The starting design is an 82-residue helical minibinder that rests its second and third helices against an SGNH hydrolase-type esterase domain-containing protein from Eubacterium.

Target sequence: MKRDEILMIGDSLIEYGDWDALFGKAVINRGMGGDTTEGVLMRIGRSLEKKPGKIFLMVGVNDIITGESTDFIARNYDAVLEKIRTLSPESAVYVHKALPCNPEKLFFVFDNSRVAALNQEIEKLSKKYDAKCVDLWDVLTENGELLPEYTIDGIHLTEPAYALWADRLKPLL

Starting binder sequence: MEEEKYEEIARKEEKKLLEAYLEIAKKFKDKKEALAYVDLVLLFVIRKLRENYGDKLSESRIRKIVRELIEIAQEEYEEIKQ

Modelled complex:
Amino acid sequence: MKRDEILMIGDSLIEYGDWDALFGKAVINRGMGGDTTEGVLMRIGRSLEKKPGKIFLMVGVNDIITGESTDFIARNYDAVLEKIRTLSPESAVYVHKALPCNPEKLFFVFDNSRVAALNQEIEKLSKKYDAKCVDLWDVLTENGELLPEYTIDGIHLTEPAYALWADRLKPLL
Amino acid sequence: MEEEKYEEIARKEEKKLLEAYLEIAKKFKDKKEALAYVDLVLLFVIRKLRENYGDKLSESRIRKIVRELIEIAQEEYEEIKQ
């Protein structure tokens, strides 16, 4: 009695993906530009009422950009994953490691070491909640930075980047 | 008291800054570029809020203002998408 519905939830990186076309099947896209782990926590309950078969989560870079501590972000992540396991316990859960920026293209300073710190917490929490951690660093980054051809502005992704992202996710569908 | 006064000033100044930048979003012809611009401006303004008031306001008060800024940006998102 498993639903085939795929939930993609997170910030603008999720929102801007044309996941229906990329996967060749229907996707519930709950990406929201500018969103943070706190924002996801506040709204995910409604999406979990649908009992999606698979959940792909990507969020946290906006938390870092806005100056939230790693501890606060991790507590929000813990609460999000706990809520998923409580309200939709049979969902397969995939949590993405956050992507670093390309600092040459950003118009503000961003410390990519904060992304590495967050990703350590994401790995721990994925194990805690029996979720799989998805890692895009080997296809989209070099030397700890987004490759310039995969980003428009240092954070948002190009169409080739979405194609590579989708290819990484297809075996999990 | 004094913290409440700083919160009022910060809220007014940061909302004004965000709204000024969001007016530029209306000049974009490409919707995806406009949405990406709104994202980056929101994040930049929130960072300026923390730089300017991080030592004057508690985290809970800063987060309250952050939520308000996010709501303003999300309203602009919806306008651009329609």

All structures and binding changes described here are computational predictions, not experimental observations.

On binder helix 2, D39 hydrogen-bonds to the target's S12, Y16 and H156 and to the backbone of G34. The binder's L40 and F44 meet a target loop at F107, while its L43 and I46 cover target N62, I65 and T66. Further along, binder R47 and R50 reach target backbone at V109 and T66. Helix 3 adds salt bridges from binder R63, R67 and K81 to target E68, E38 and E15, respectively. Each round makes swaps in the template, the best binder so far.

Round 1 combines L40Y, E59F and R67Y and ranks far lower than the template. The variant cannot be placed reliably, so its contacts are unknown. Binder L40 sits among target F107, F108, D153 and H156, where tyrosine may be too bulky, but the other swaps could also be responsible.

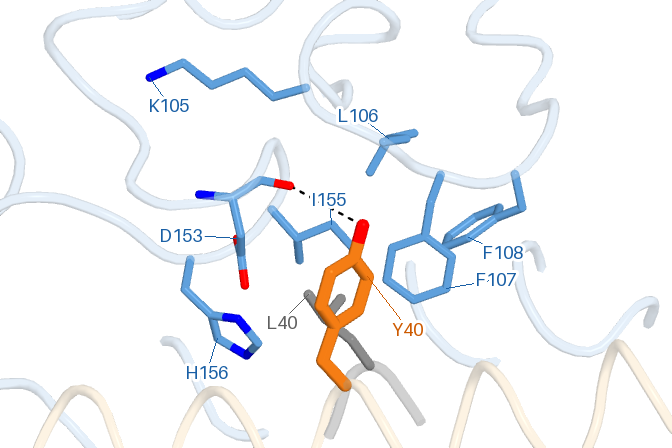
L40Y near target F107, F108, D153 and H156, with the old side chain in gray, the new one in orange and target residues in blue. In every panel, a dashed line is a polar contact in that particular model; only those that persist from model to model count as bonds in the text.

In round 2, R67P is predicted to be tolerated, ranking about level with the template, which is retained. The salt bridge to target E38 disappears, and binder L35 and D39 lose bonds to target Y16 and S12. New contacts, including binder Y21 with target F107 and binder E33 with target I152, may compensate. The bridge appears dispensable.

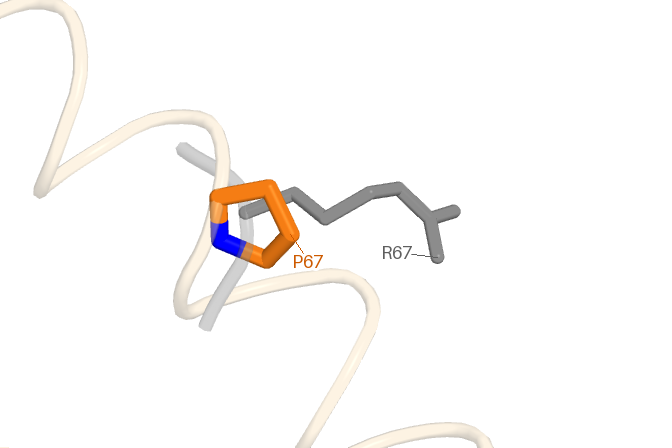
R67P, with the old binder laid onto the new pose and no target residue close enough to draw.

Round 3 pairs L43K with Y77F and is predicted to bind worse. Binder K43 keeps leucine's contacts with target N62 and I65, adds a hydrogen bond to N62 and reaches I155, while binder F77 still lies against target G33. However, binder D39 loses its bond to target G34, and binder L40 leaves target H156. Burying a charge at position 43 may cost more than the new bond returns, although the swaps are not separated.

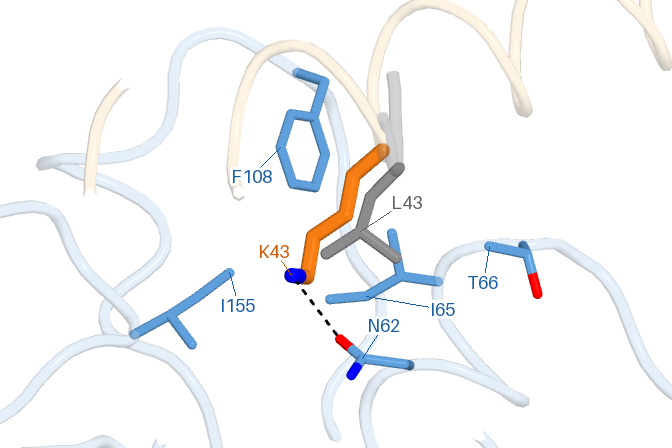
L43K beside target N62, I65, T66 and I155.

D39S and R47A, in round 4, are disfavored by the calculation. No dependable pose emerges. Serine is probably too short to span the binder aspartate's partners, and alanine cannot make arginine's bond to the target V109 backbone, so either loss could matter.

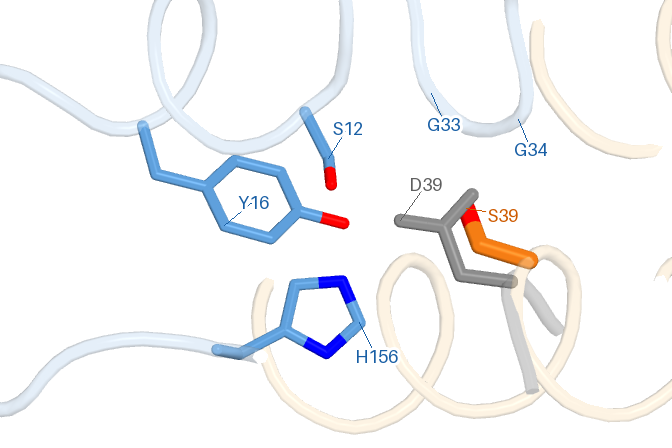
D39S with target S12, Y16, G33, G34 and H156.

Round 5 introduces L35F, F44H and R50Q, a set predicted to be severely damaging. Its placement is uncertain. The swaps enlarge the side chain against target Y16, put a more polar ring against target F107 and remove the positive charge facing target E68.

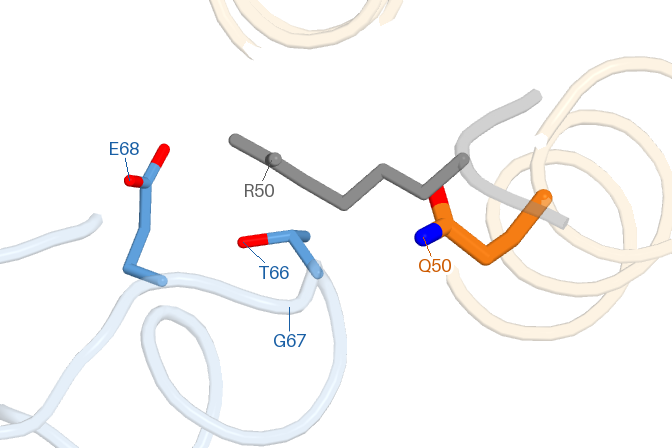
R50Q beside target T66, G67 and E68.

With R47E and E59D, round 6 ranks lower, and the binding geometry is unresolved. Glutamate cannot donate a hydrogen bond to the target V109 backbone as arginine does, while E59D shortens an acid near target E68. Their separate effects cannot be read from this pair.

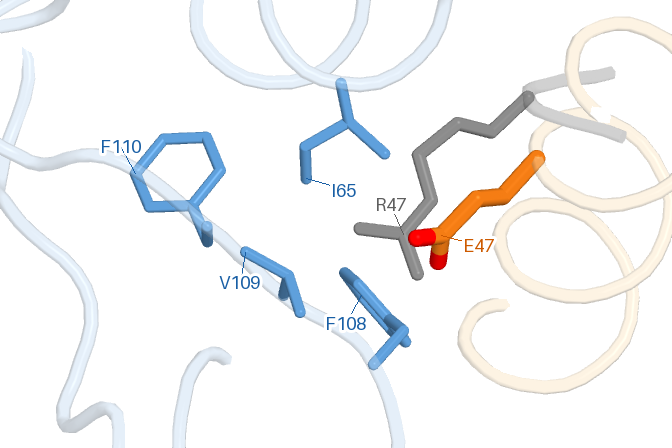
R47E near target I65, F108, V109 and F110.

Round 7 tests L43H, F44Q and R47Y and is predicted to bind much worse. There is no trustworthy pose to inspect. Polar groups replace hydrophobic side chains facing target I65 and F107, and a rigid ring replaces the flexible arginine, any of which could spoil the fit.

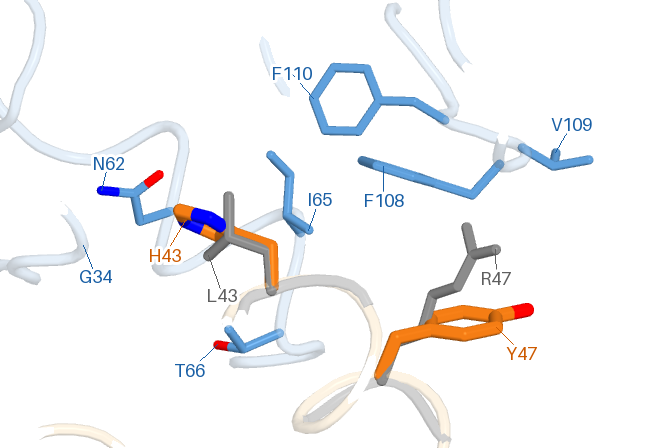
L43H and R47Y, laid onto the earlier design's pose, near target N62, I65, T66, F108 and V109.

R50Q is made alone in round 8, and the calculation strongly disfavors it. In the template, binder R50 bonds to the target T66 backbone, lies against G67 and pairs with E68. The variant has no reliable placement, but this single swap suggests that a shorter, neutral side chain cannot do the same work. It could by itself account for round 5.

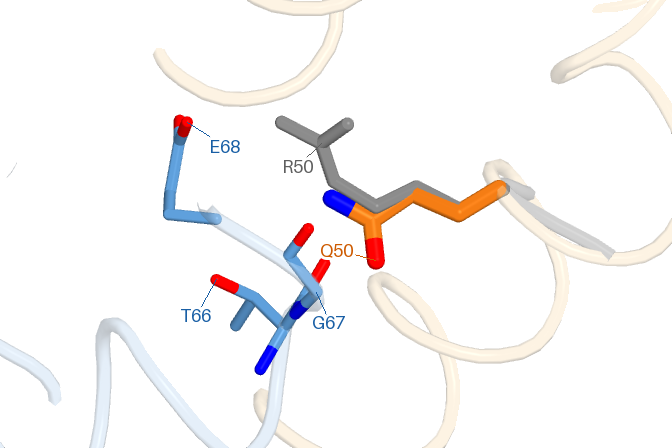
R50Q, laid onto the earlier design's pose, with target T66, G67 and E68.

Round 9 brings together R47A, R63Y and Y77E and ranks far below the template. The pose is again uncertain. The swaps remove the side chain that reaches target V109, a charge that pairs with target E68 and the ring over target G33, leaving no way to single out a cause.

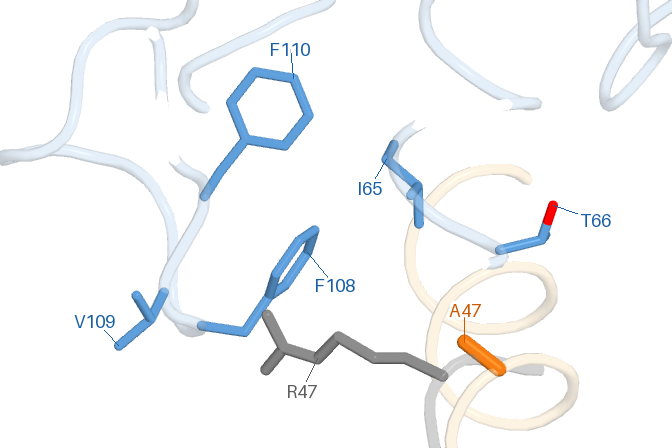
R47A near target I65, T66, F108 and V109.

In round 10, D39G with F44Y is predicted to be damaging. The calculation settles on no clear arrangement. Glycine gives up all of aspartate's side-chain bonds and tends to weaken a helix, whereas tyrosine preserves the ring facing target F107. D39G is thus the likelier cause on chemical grounds.

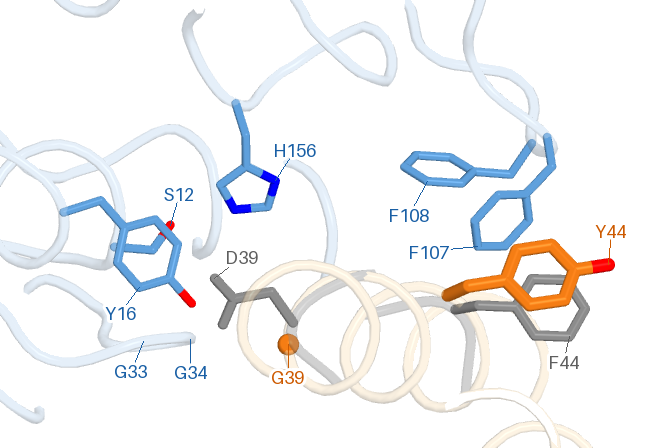
D39G and F44Y with target S12, Y16, G34, F107, F108 and H156.

Round 11 makes E59D alone, which is predicted to be advantageous and enters the template. Binder E59 lies close to the like charge of target E68, and the shorter aspartate stays clear of the target, plausibly easing repulsion. Binder F44 gains contact with target F108, while binder R67 and Q74 lose target E38 and M32. The result points to R47E as the liability in round 6.

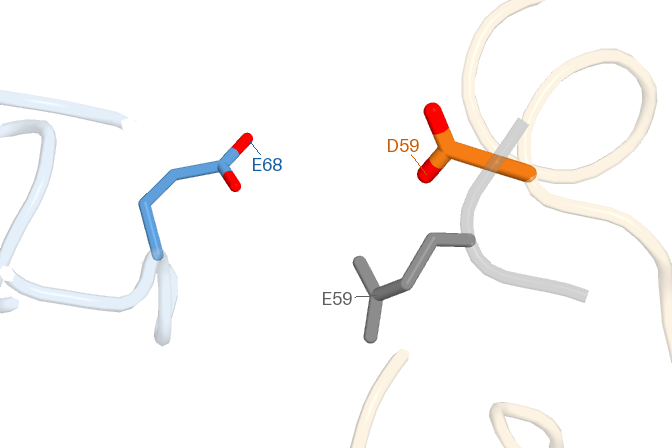
E59D and target E68.

A36M, F44Y and I70F, in round 12, are favored by the calculation, and all are carried forward. Binder A36 touches only target H156, whereas the longer methionine also reaches Y16 and I152. Binder F70 rests on target G34, which isoleucine does not steadily reach; a glycine leaves backbone exposed for a flat ring to cover. Binder Y44 keeps target F107 and F108, though binder L40 loses F108. Broader hydrophobic coverage may explain the gain, but no swap earns individual credit.

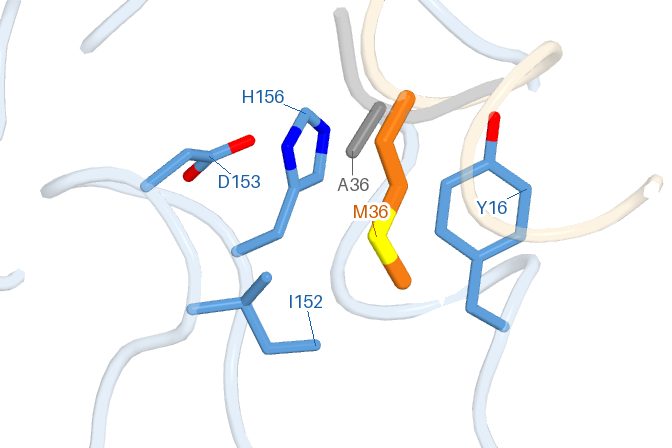
A36M among target Y16, I152, D153 and H156.

Round 13 repeats R50Q on the updated template and is predicted to bind worse. Glutamine only grazes target T66, without the backbone bond or the salt bridge to E68. Binder D39 also loses its bonds to target S12 and H156, while binder K32 and E33 pick up target Y16 and I152. This suggests that R50 helps hold the whole helix in position.

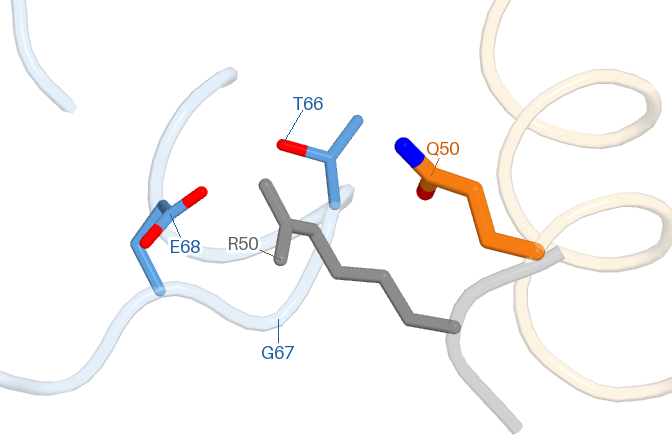
R50Q facing target T66, G67 and E68.

R47A alone, in round 14, ranks much lower. In this template's pose, binder R47 only brushes target I65 and T66, and alanine still brushes I65, so the local contacts do not explain so large a drop. The effect may be indirect, since binder D39, L43 and Y77 lose contacts with target S12, T66 and G33, respectively.

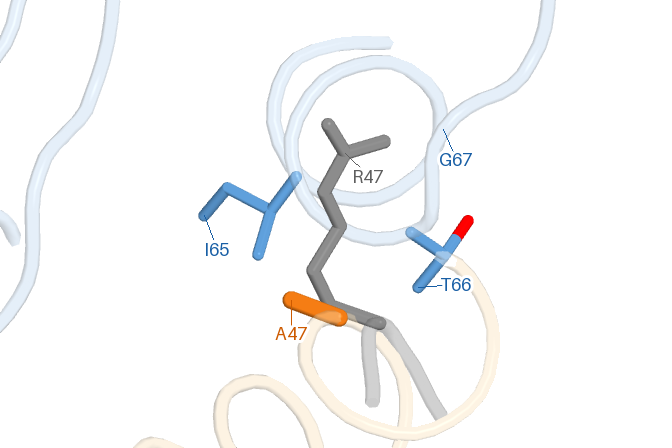
R47A beside target I65, T66 and G67.

Round 15 combines E33L, D39N and K48S, and the predicted damage is large. The variant's position on the target is unclear. Of the replaced residues, only D39 has lasting target contacts, which casts suspicion on the loss of its charge beside target S12, Y16 and H156.

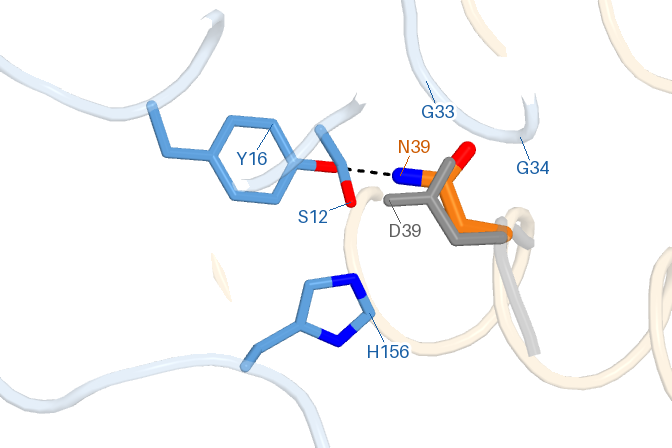
D39N with target S12, Y16, G33, G34 and H156.

In round 16, K16A with E33L is predicted to bind better, and both swaps join the template. Binder position 16 stays away from the target, and binder L33 makes only glancing contact with target I152. The contacts explain little here. Alanine's helical preference or a less polar neighbor for I152 may help, and E33L now looks an unlikely culprit in round 15.

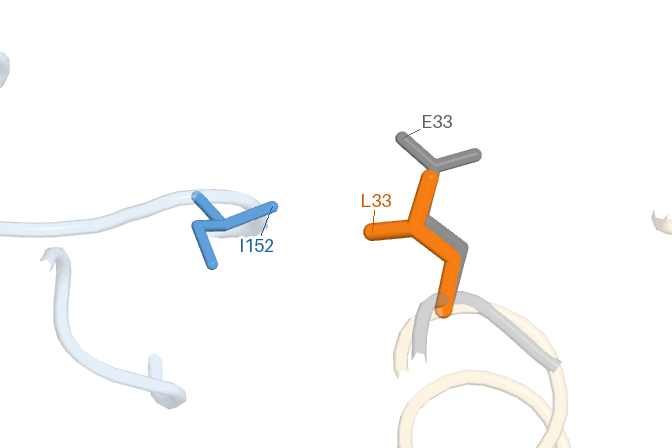
E33L near target I152.

Round 17 tests E2N, V38L and D39N and is heavily disfavored by the calculation. Binder positions 2 and 38 make no lasting target contact before or after. Binder N39 keeps the bonds to target S12, H156 and G34 but loses the one to Y16. Together with round 15, this suggests that a neutral amide cannot replace the charged acceptor, although V38L might also disturb the binder's fold.

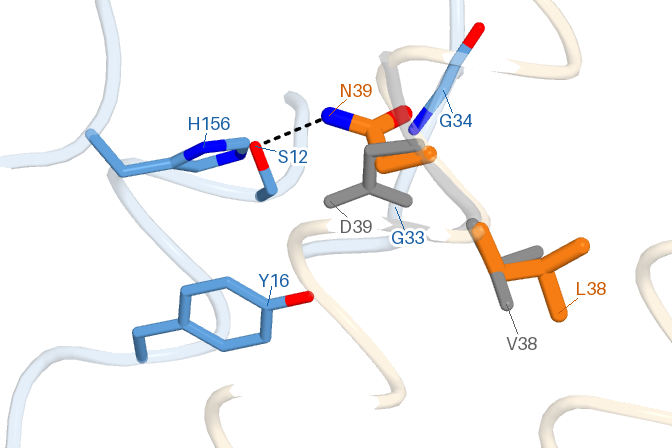
D39N and V38L, with target S12, Y16, G33, G34 and H156.

L35F and R50H, in round 18, rank far lower. No credible pose is obtained. Histidine is shorter than arginine and mostly uncharged, so it is unlikely to link the target's T66 backbone and E68. Phenylalanine may crowd target Y16, but L35F appears only alongside swaps at position 50, leaving its own effect unknown.

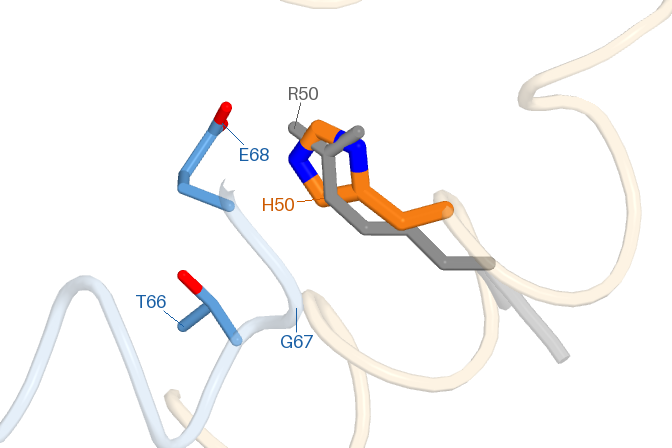
R50H beside target T66, G67 and E68.

The best design overall is the template from round 16, carrying K16A, E33L, A36M, F44Y, E59D and I70F. It is predicted to bind far better than the starting design, with a confidently modelled interface.

Final binder sequence: MEEEKYEEIARKEEKALLEAYLEIAKKFKDKKLALMYVDLVLLYVIRKLRENYGDKLSDSRIRKIVRELFEIAQEEYEEIKQ

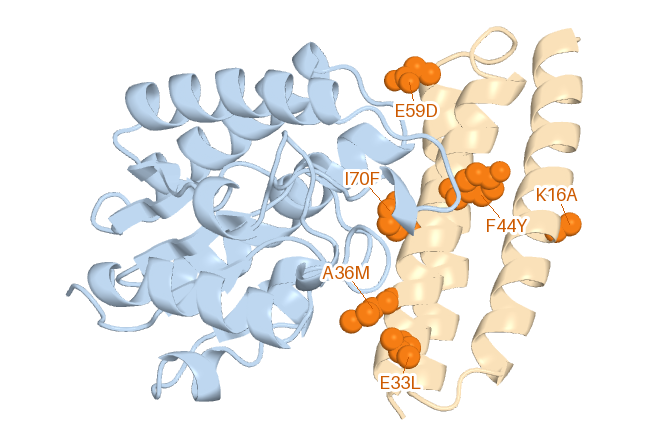
The whole final complex, with the target in pale blue, the binder in pale orange and the side chains that differ from the start as orange spheres.

Against this target, the predictions favor a helix secured by charged side chains with hydrophobic contacts between them. Binder position 39 calls for aspartate to engage target S12, Y16, H156 and the G34 backbone; every variant with serine, glycine or asparagine there ranks lower, though always with other swaps present. Single swaps support arginine at position 50, linking target T66 and E68, and at position 47, which bonds to the target V109 backbone in the final model.

The favored hydrophobic surface has leucines at binder positions 35, 40 and 43, methionine at 36 against target Y16, I152 and H156, and an aromatic ring at 44 against target F107 and F108. On helix 3, binder F70 and Y77 cover target G34 and G33, while binder R63 pairs with target E38 and E68 and binder K81 with target E15; these residues are not tested individually. The predictions argue against a long acidic side chain near target E68, against shortening or neutralizing D39, R47 or R50, and, more tentatively, against charged or polar replacements for the binder's L43.